A nanobody against Methylophaga dephospho-CoA kinase

The target was dephospho-CoA kinase from Methylophaga, possibly a single domain of it, and the binder was a 116-residue nanobody. Numbering runs sequentially along each chain and follows no antibody scheme.

Target: MLRVGLTGGAASGKSTVCKLLAEGGAKIIDADRLAKELSAPDQPAWRSILQTFGNQYALDDGQLDRKALRELIFTDEAARSKLEQILHPPIRKAIIAQMHNATADLVVIAVPLLIEAQMQDLFDRILVITADDKVKQQRLQQRDAISPQLARQILNAQIDEQRRLHYADDIIDNNHSQHALASQVEMLLKVYRQHCHFNKPAQ

Starting design: QVQLQESGGGLVQPGGSLRLSCAASGDISGLFFTGWYRQSPGKQRELVATINSYGIKYHVYSVKGRFTISRENAKNAWYLQMNSLKPEDTGVYYCHARDADKYNSWGQGTQVTVSS

The starting design sat across the C-terminal part of the target. In CDR1, F32 lay against target R125 and H195, and F33 against A168, D169 and I171. In CDR2, Y54 and I56 rested on the helix carrying V191 and M187, while Y58 covered target T130, L165, I171 and D173. From CDR3, R98 and K102 hydrogen-bonded to the target backbone, and K102 also paired with D169. Framework residues E46, L47, Y61 and K64 added contacts with target Q162, L165, D132 and D173.

All structures and effects came from comparing predicted interfaces, and none was measured. Each design was made from, and judged against, the best one so far, called the template.

I56L, in CDR2, ranked better than the start. Isoleucine had touched target M187; leucine kept that contact and reached Q184, while binder Y54 picked up K190. Moving the branch further from the backbone may have suited this helix surface. The design became the template.

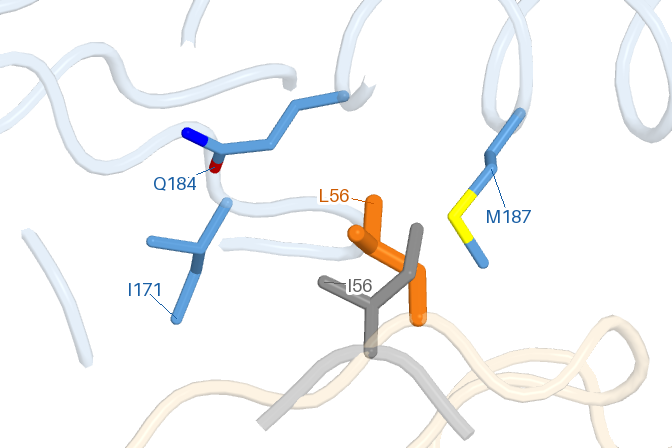
I56L beside target I171, Q184 and M187, with the old side chain gray, the new one orange and target residues blue. Throughout, dashed lines are the polar contacts of just the one model drawn; the text counts only contacts that most of the models share.

N52Y, also in CDR2, was far less likely to bind, by the model. The asparagine had only grazed target V191, and with tyrosine the complex could not be placed reliably. A large ring may not have fitted there.

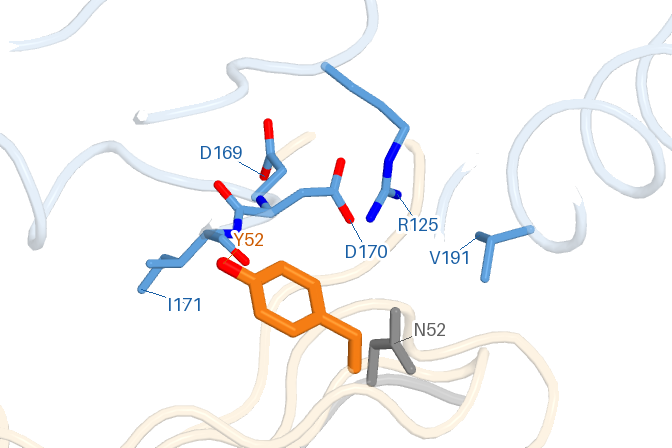
N52Y laid onto the template's pose, near target R125, D169, D170, I171 and V191.

Y58D ranked far worse, and no dependable pose emerged. The CDR2 tyrosine had spanned target T130, L165, I171 and D173. Aspartate probably could not cover that partly hydrophobic patch, and it would have put a negative charge near D173.

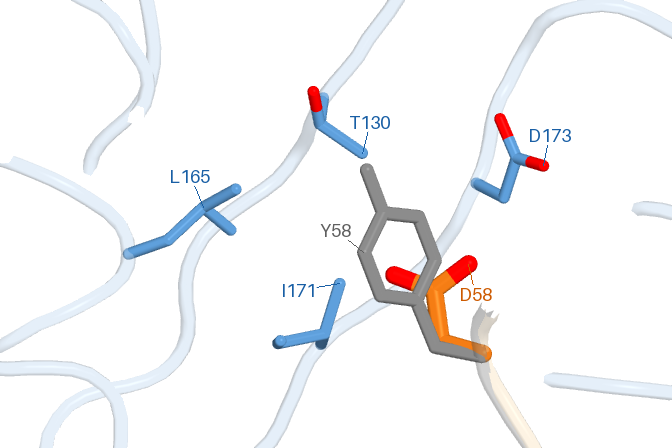
Y58D laid onto the template's pose, with target T130, L165, I171 and D173.

F32L, in CDR1, left predicted affinity about the same. Leucine kept the contact with target H195 and gave up R125, so the aromatic ring seemed dispensable. The template kept F32.

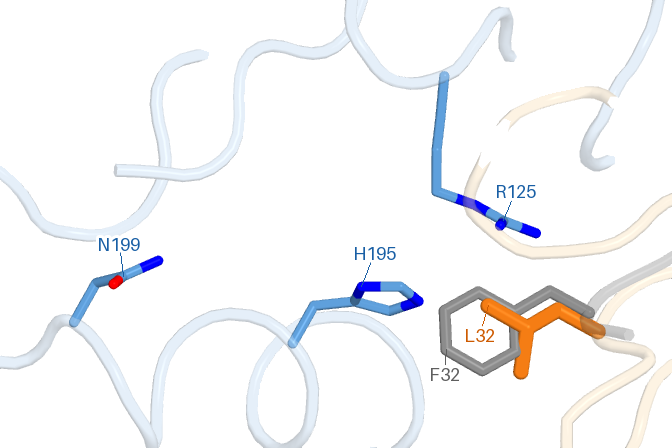
F32L near target R125, H195 and N199.

With F32Y, G55H, L56W and Y58L together, the design ranked far worse. Its pose was uncertain. The mutations enlarged three residues, including a glycine that had just brushed target M187, and removed the Y58 ring, but their effects could not be separated.

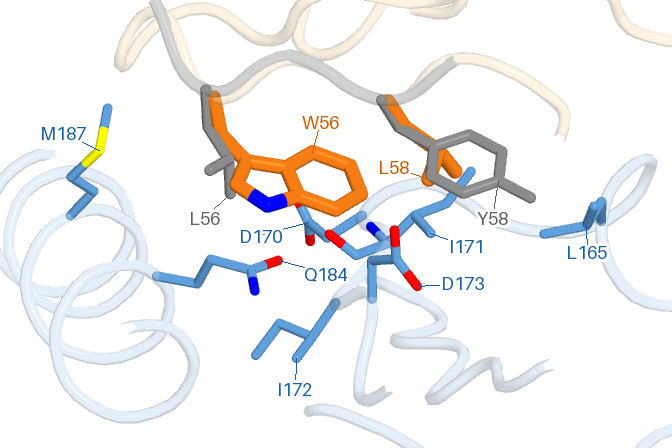
Y58L and L56W laid onto the template's pose, with target L165, D170, I171, I172, D173, Q184 and M187.

Y58I on its own was predicted to bind far more weakly, again without a reliable pose. Isoleucine is hydrophobic and uncharged, so charge alone could not explain the losses at this position. The patch around target L165 and I171 more likely needed tyrosine's reach and flat face.

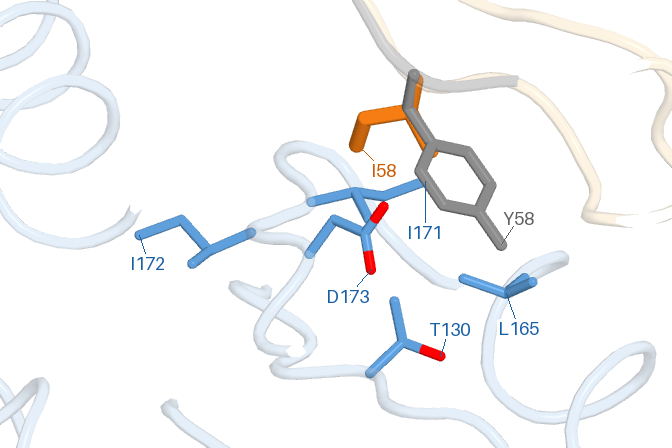
Y58I laid onto the template's pose, with target T130, L165, I171, I172 and D173.

F32W made no real difference to the ranking. Tryptophan kept target R125 and H195 and added V191. Elsewhere, binder K102 gained a hydrogen bond to the D124 backbone and F33 lost A168. Neither a smaller nor a larger hydrophobic residue had helped, and F32 stayed.

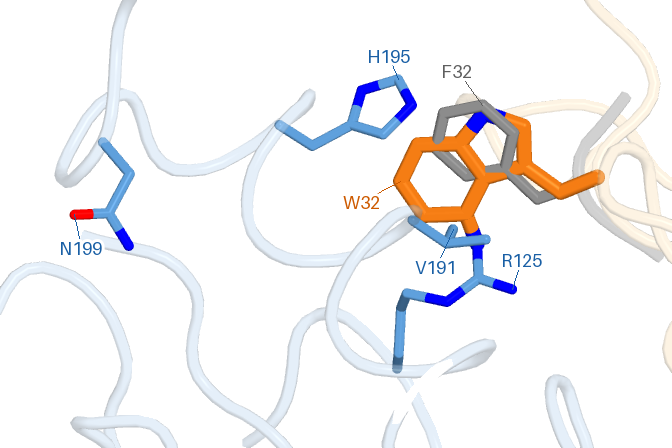
F32W among target R125, V191, H195 and N199.

Y54K, in CDR2, also ranked level with the template. Tyrosine had lain against target K190, V191 and Q194, whereas lysine kept only V191. Binder F32 lost R125, and K102 shifted its backbone bond from F123 to D124. The extra tyrosine contacts apparently counted for little, and the mutation was not kept.

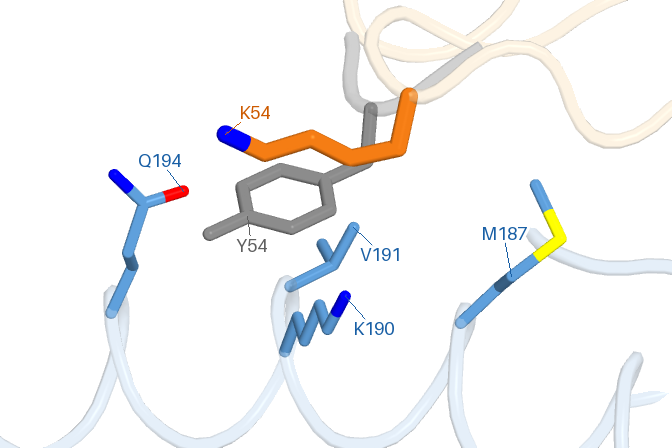
Y54K beside target M187, K190, V191 and Q194.

The combination of F33Y, Y54F, G55I and Y58E was far less likely to bind, by the model, which found no convincing placement. Losing Y58 may have been enough, given the single mutations there, but the other three could also have contributed.

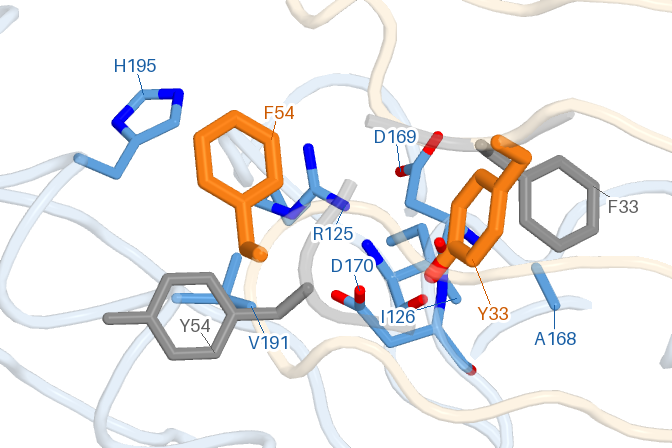
F33Y and Y54F laid onto the template's pose, with target R125, I126, A168, D169, D170, V191 and H195.

Predicted affinity was lower with Y54W. Tryptophan kept target V191, traded K190 and Q194 for R125, Y192 and H195, and hydrogen-bonded to H195. Binder K64 gained a bond to H176, but F32 lost H195 and L56 lost Q184. The bulky ring may have gained its contacts at its neighbors' expense.

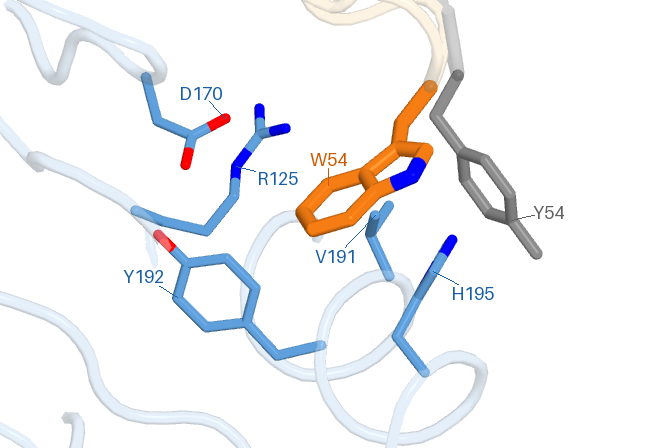
Y54W with target R125, D170, V191, Y192 and H195, the old binder laid onto the new pose.

F33R, in CDR1, was predicted to bind far more tightly. Phenylalanine had rested on target A168, D169 and I171. Arginine instead hydrogen-bonded to the backbone of L165 and A168, where a helix ends in a loop, and binder K102 gained a bond to the D124 backbone. Carbonyls at a helix's C-terminal end often lack partners, and a positively charged donor probably served them better than a nonpolar ring. This design, carrying L56 and R33, became the template.

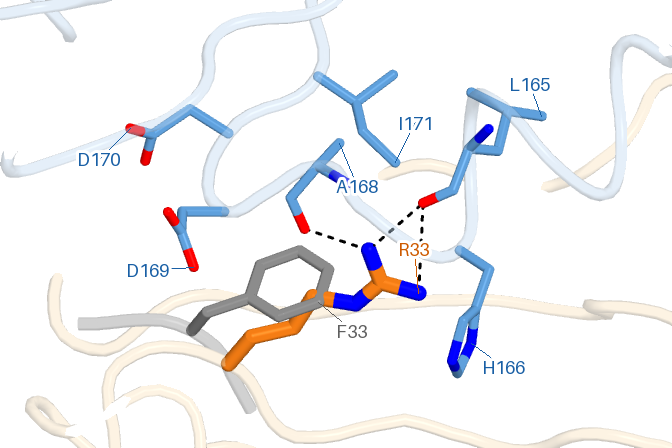
F33R with target L165, H166, A168, D169, D170 and I171.

K102I, in CDR3, ranked far worse. Lysine had bonded to the backbone of target D124 and formed a salt bridge with D169, while isoleucine scarcely reached either. These acidic loops appeared to need a long, positive side chain.

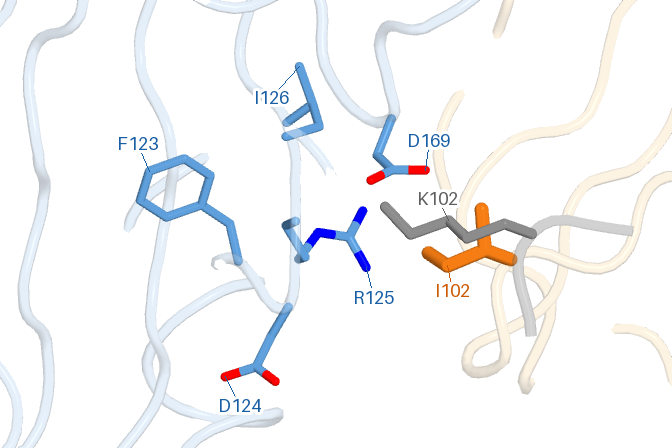
K102I near target F123, D124, R125, I126 and D169.

R98V, in the same loop, gave a far lower predicted affinity. Arginine had hydrogen-bonded to the backbone of target H166 and A168 and leaned on Y167. Valine held no lasting contact, presumably being too short and having no side-chain donor for the helix end.

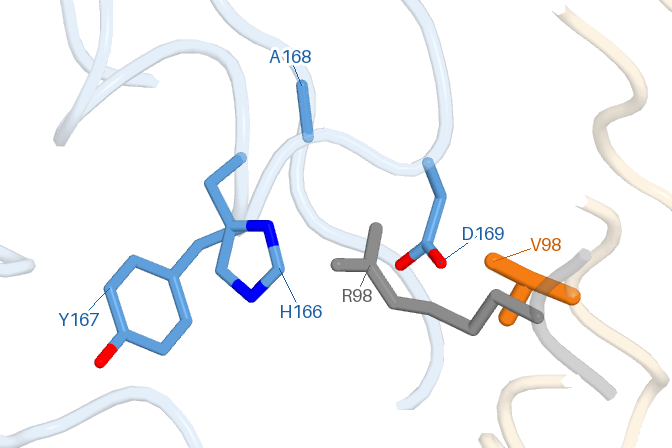
R98V near target H166, Y167, A168 and D169.

Y54F ranked about the same as the template. In this background tyrosine touched just target V191; phenylalanine kept it and added H195. The hydroxyl seemed unimportant, and Y54 was retained.

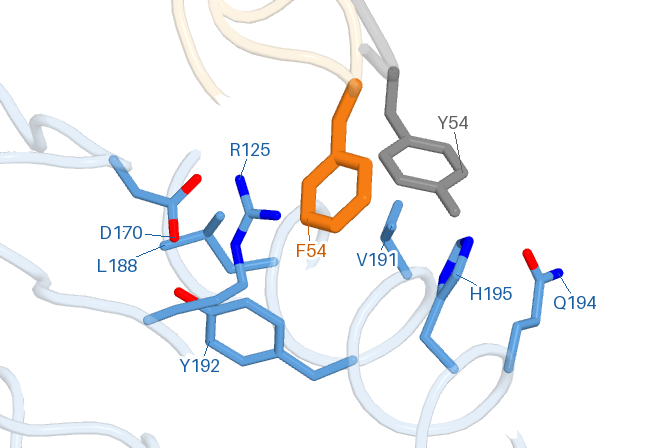
Y54F with target R125, D170, L188, V191, Y192, Q194 and H195.

S29R, R33K, Y58Q and R98K together ranked far worse and gave no trustworthy pose. S29, in CDR1, had made no stable contact, but the other three positions all engaged the target. Replacing Y58 was again a likely cause, so the design said little about lysine at 33 or 98.

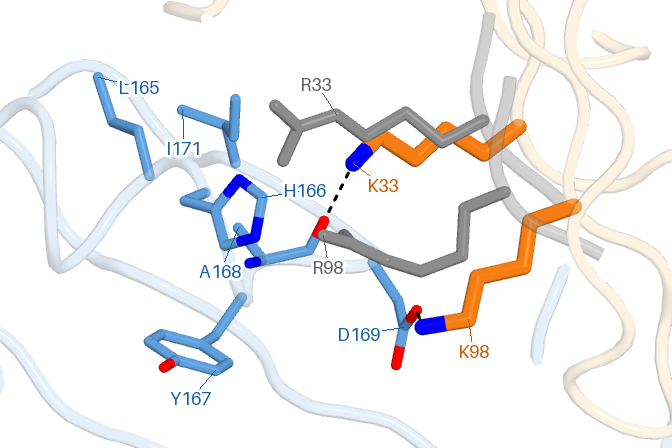
R33K and R98K laid onto the template's pose, with target L165, H166, Y167, A168, D169 and I171.

A design combining F32K, L56I, R98K and K102R was predicted to bind more tightly. K32 left target R125 and H195 to bond with the D124 backbone and form a salt bridge with D169. K98 kept the backbone bonds to H166 and A168, added one to Y167, and also paired with D169. R102 retained the D169 salt bridge, extended its backbone bonding from D124 to Q120 and F123, and touched I126. I56, the original residue, kept M187 and exchanged Q184 for L188. Binder R33 also gained contacts with H166 and A168, and S53 bonded to R125. The denser network of positive donors around D169 plausibly explained the gain, though no single mutation could be credited. All four entered the template.

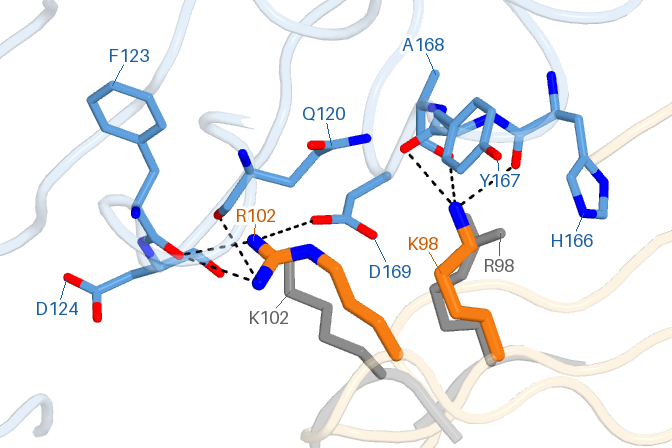
K102R and R98K with target Q120, F123, D124, H166, Y167, A168 and D169.

Y58I, tried on this new template, ranked far worse. This time a pose was available, and isoleucine kept only target I171, losing T130, L165 and D173. Binder Y61 gained H176, but K64 lost its salt bridge to D173, H96 lost H166 and R102 lost I126. Tyrosine thus seemed to support contacts beyond its own, and the added charges did not make up for it.

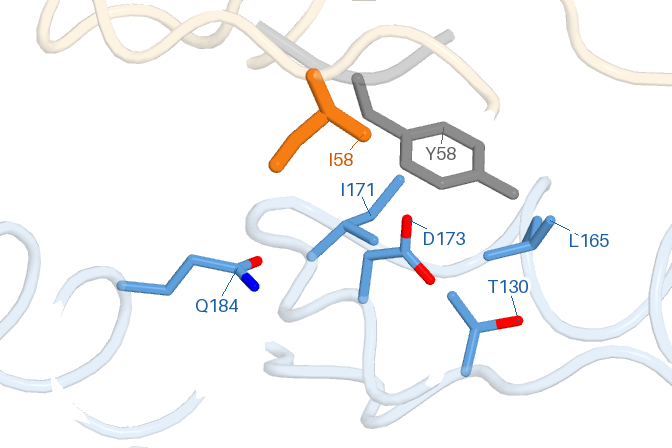
Y58I with target T130, L165, I171, D173 and Q184.

The best design overall differed from the start by F32K, F33R, R98K and K102R, with position 56 back at isoleucine. It ranked far better than the start, and its interface was predicted with confidence.

Final design: QVQLQESGGGLVQPGGSLRLSCAASGDISGLKRTGWYRQSPGKQRELVATINSYGIKYHVYSVKGRFTISRENAKNAWYLQMNSLKPEDTGVYYCHAKDADRYNSWGQGTQVTVSS

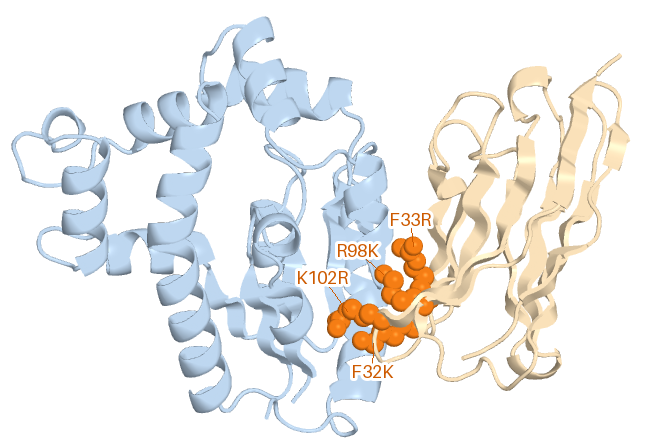
The final complex, target pale blue and binder pale orange, with side chains that differ from the start as orange spheres.

The predictions favored, first, long positive side chains facing target D169 and the nearby backbone at F123–D124 and L165–A168. Arginine at binder position 33 gave the clearest gain from one mutation. Positions 98 and 102 each worked with lysine or arginine in the combinations that ranked well, and fared far worse with a branched hydrophobic residue. Lysine at 32 joined this network, although it was never tested alone.

They also favored keeping tyrosine at 58, over target T130, L165, I171 and D173, since every design that replaced it ranked far worse. Along the helix from M187 to H195, moderate size sufficed: leucine or isoleucine at 56, and tyrosine, phenylalanine or lysine at 54. By the model, the changes to avoid were replacing Y58, removing the positive donors at 98 or 102, and adding bulk with tyrosine at 52 or tryptophan at 54.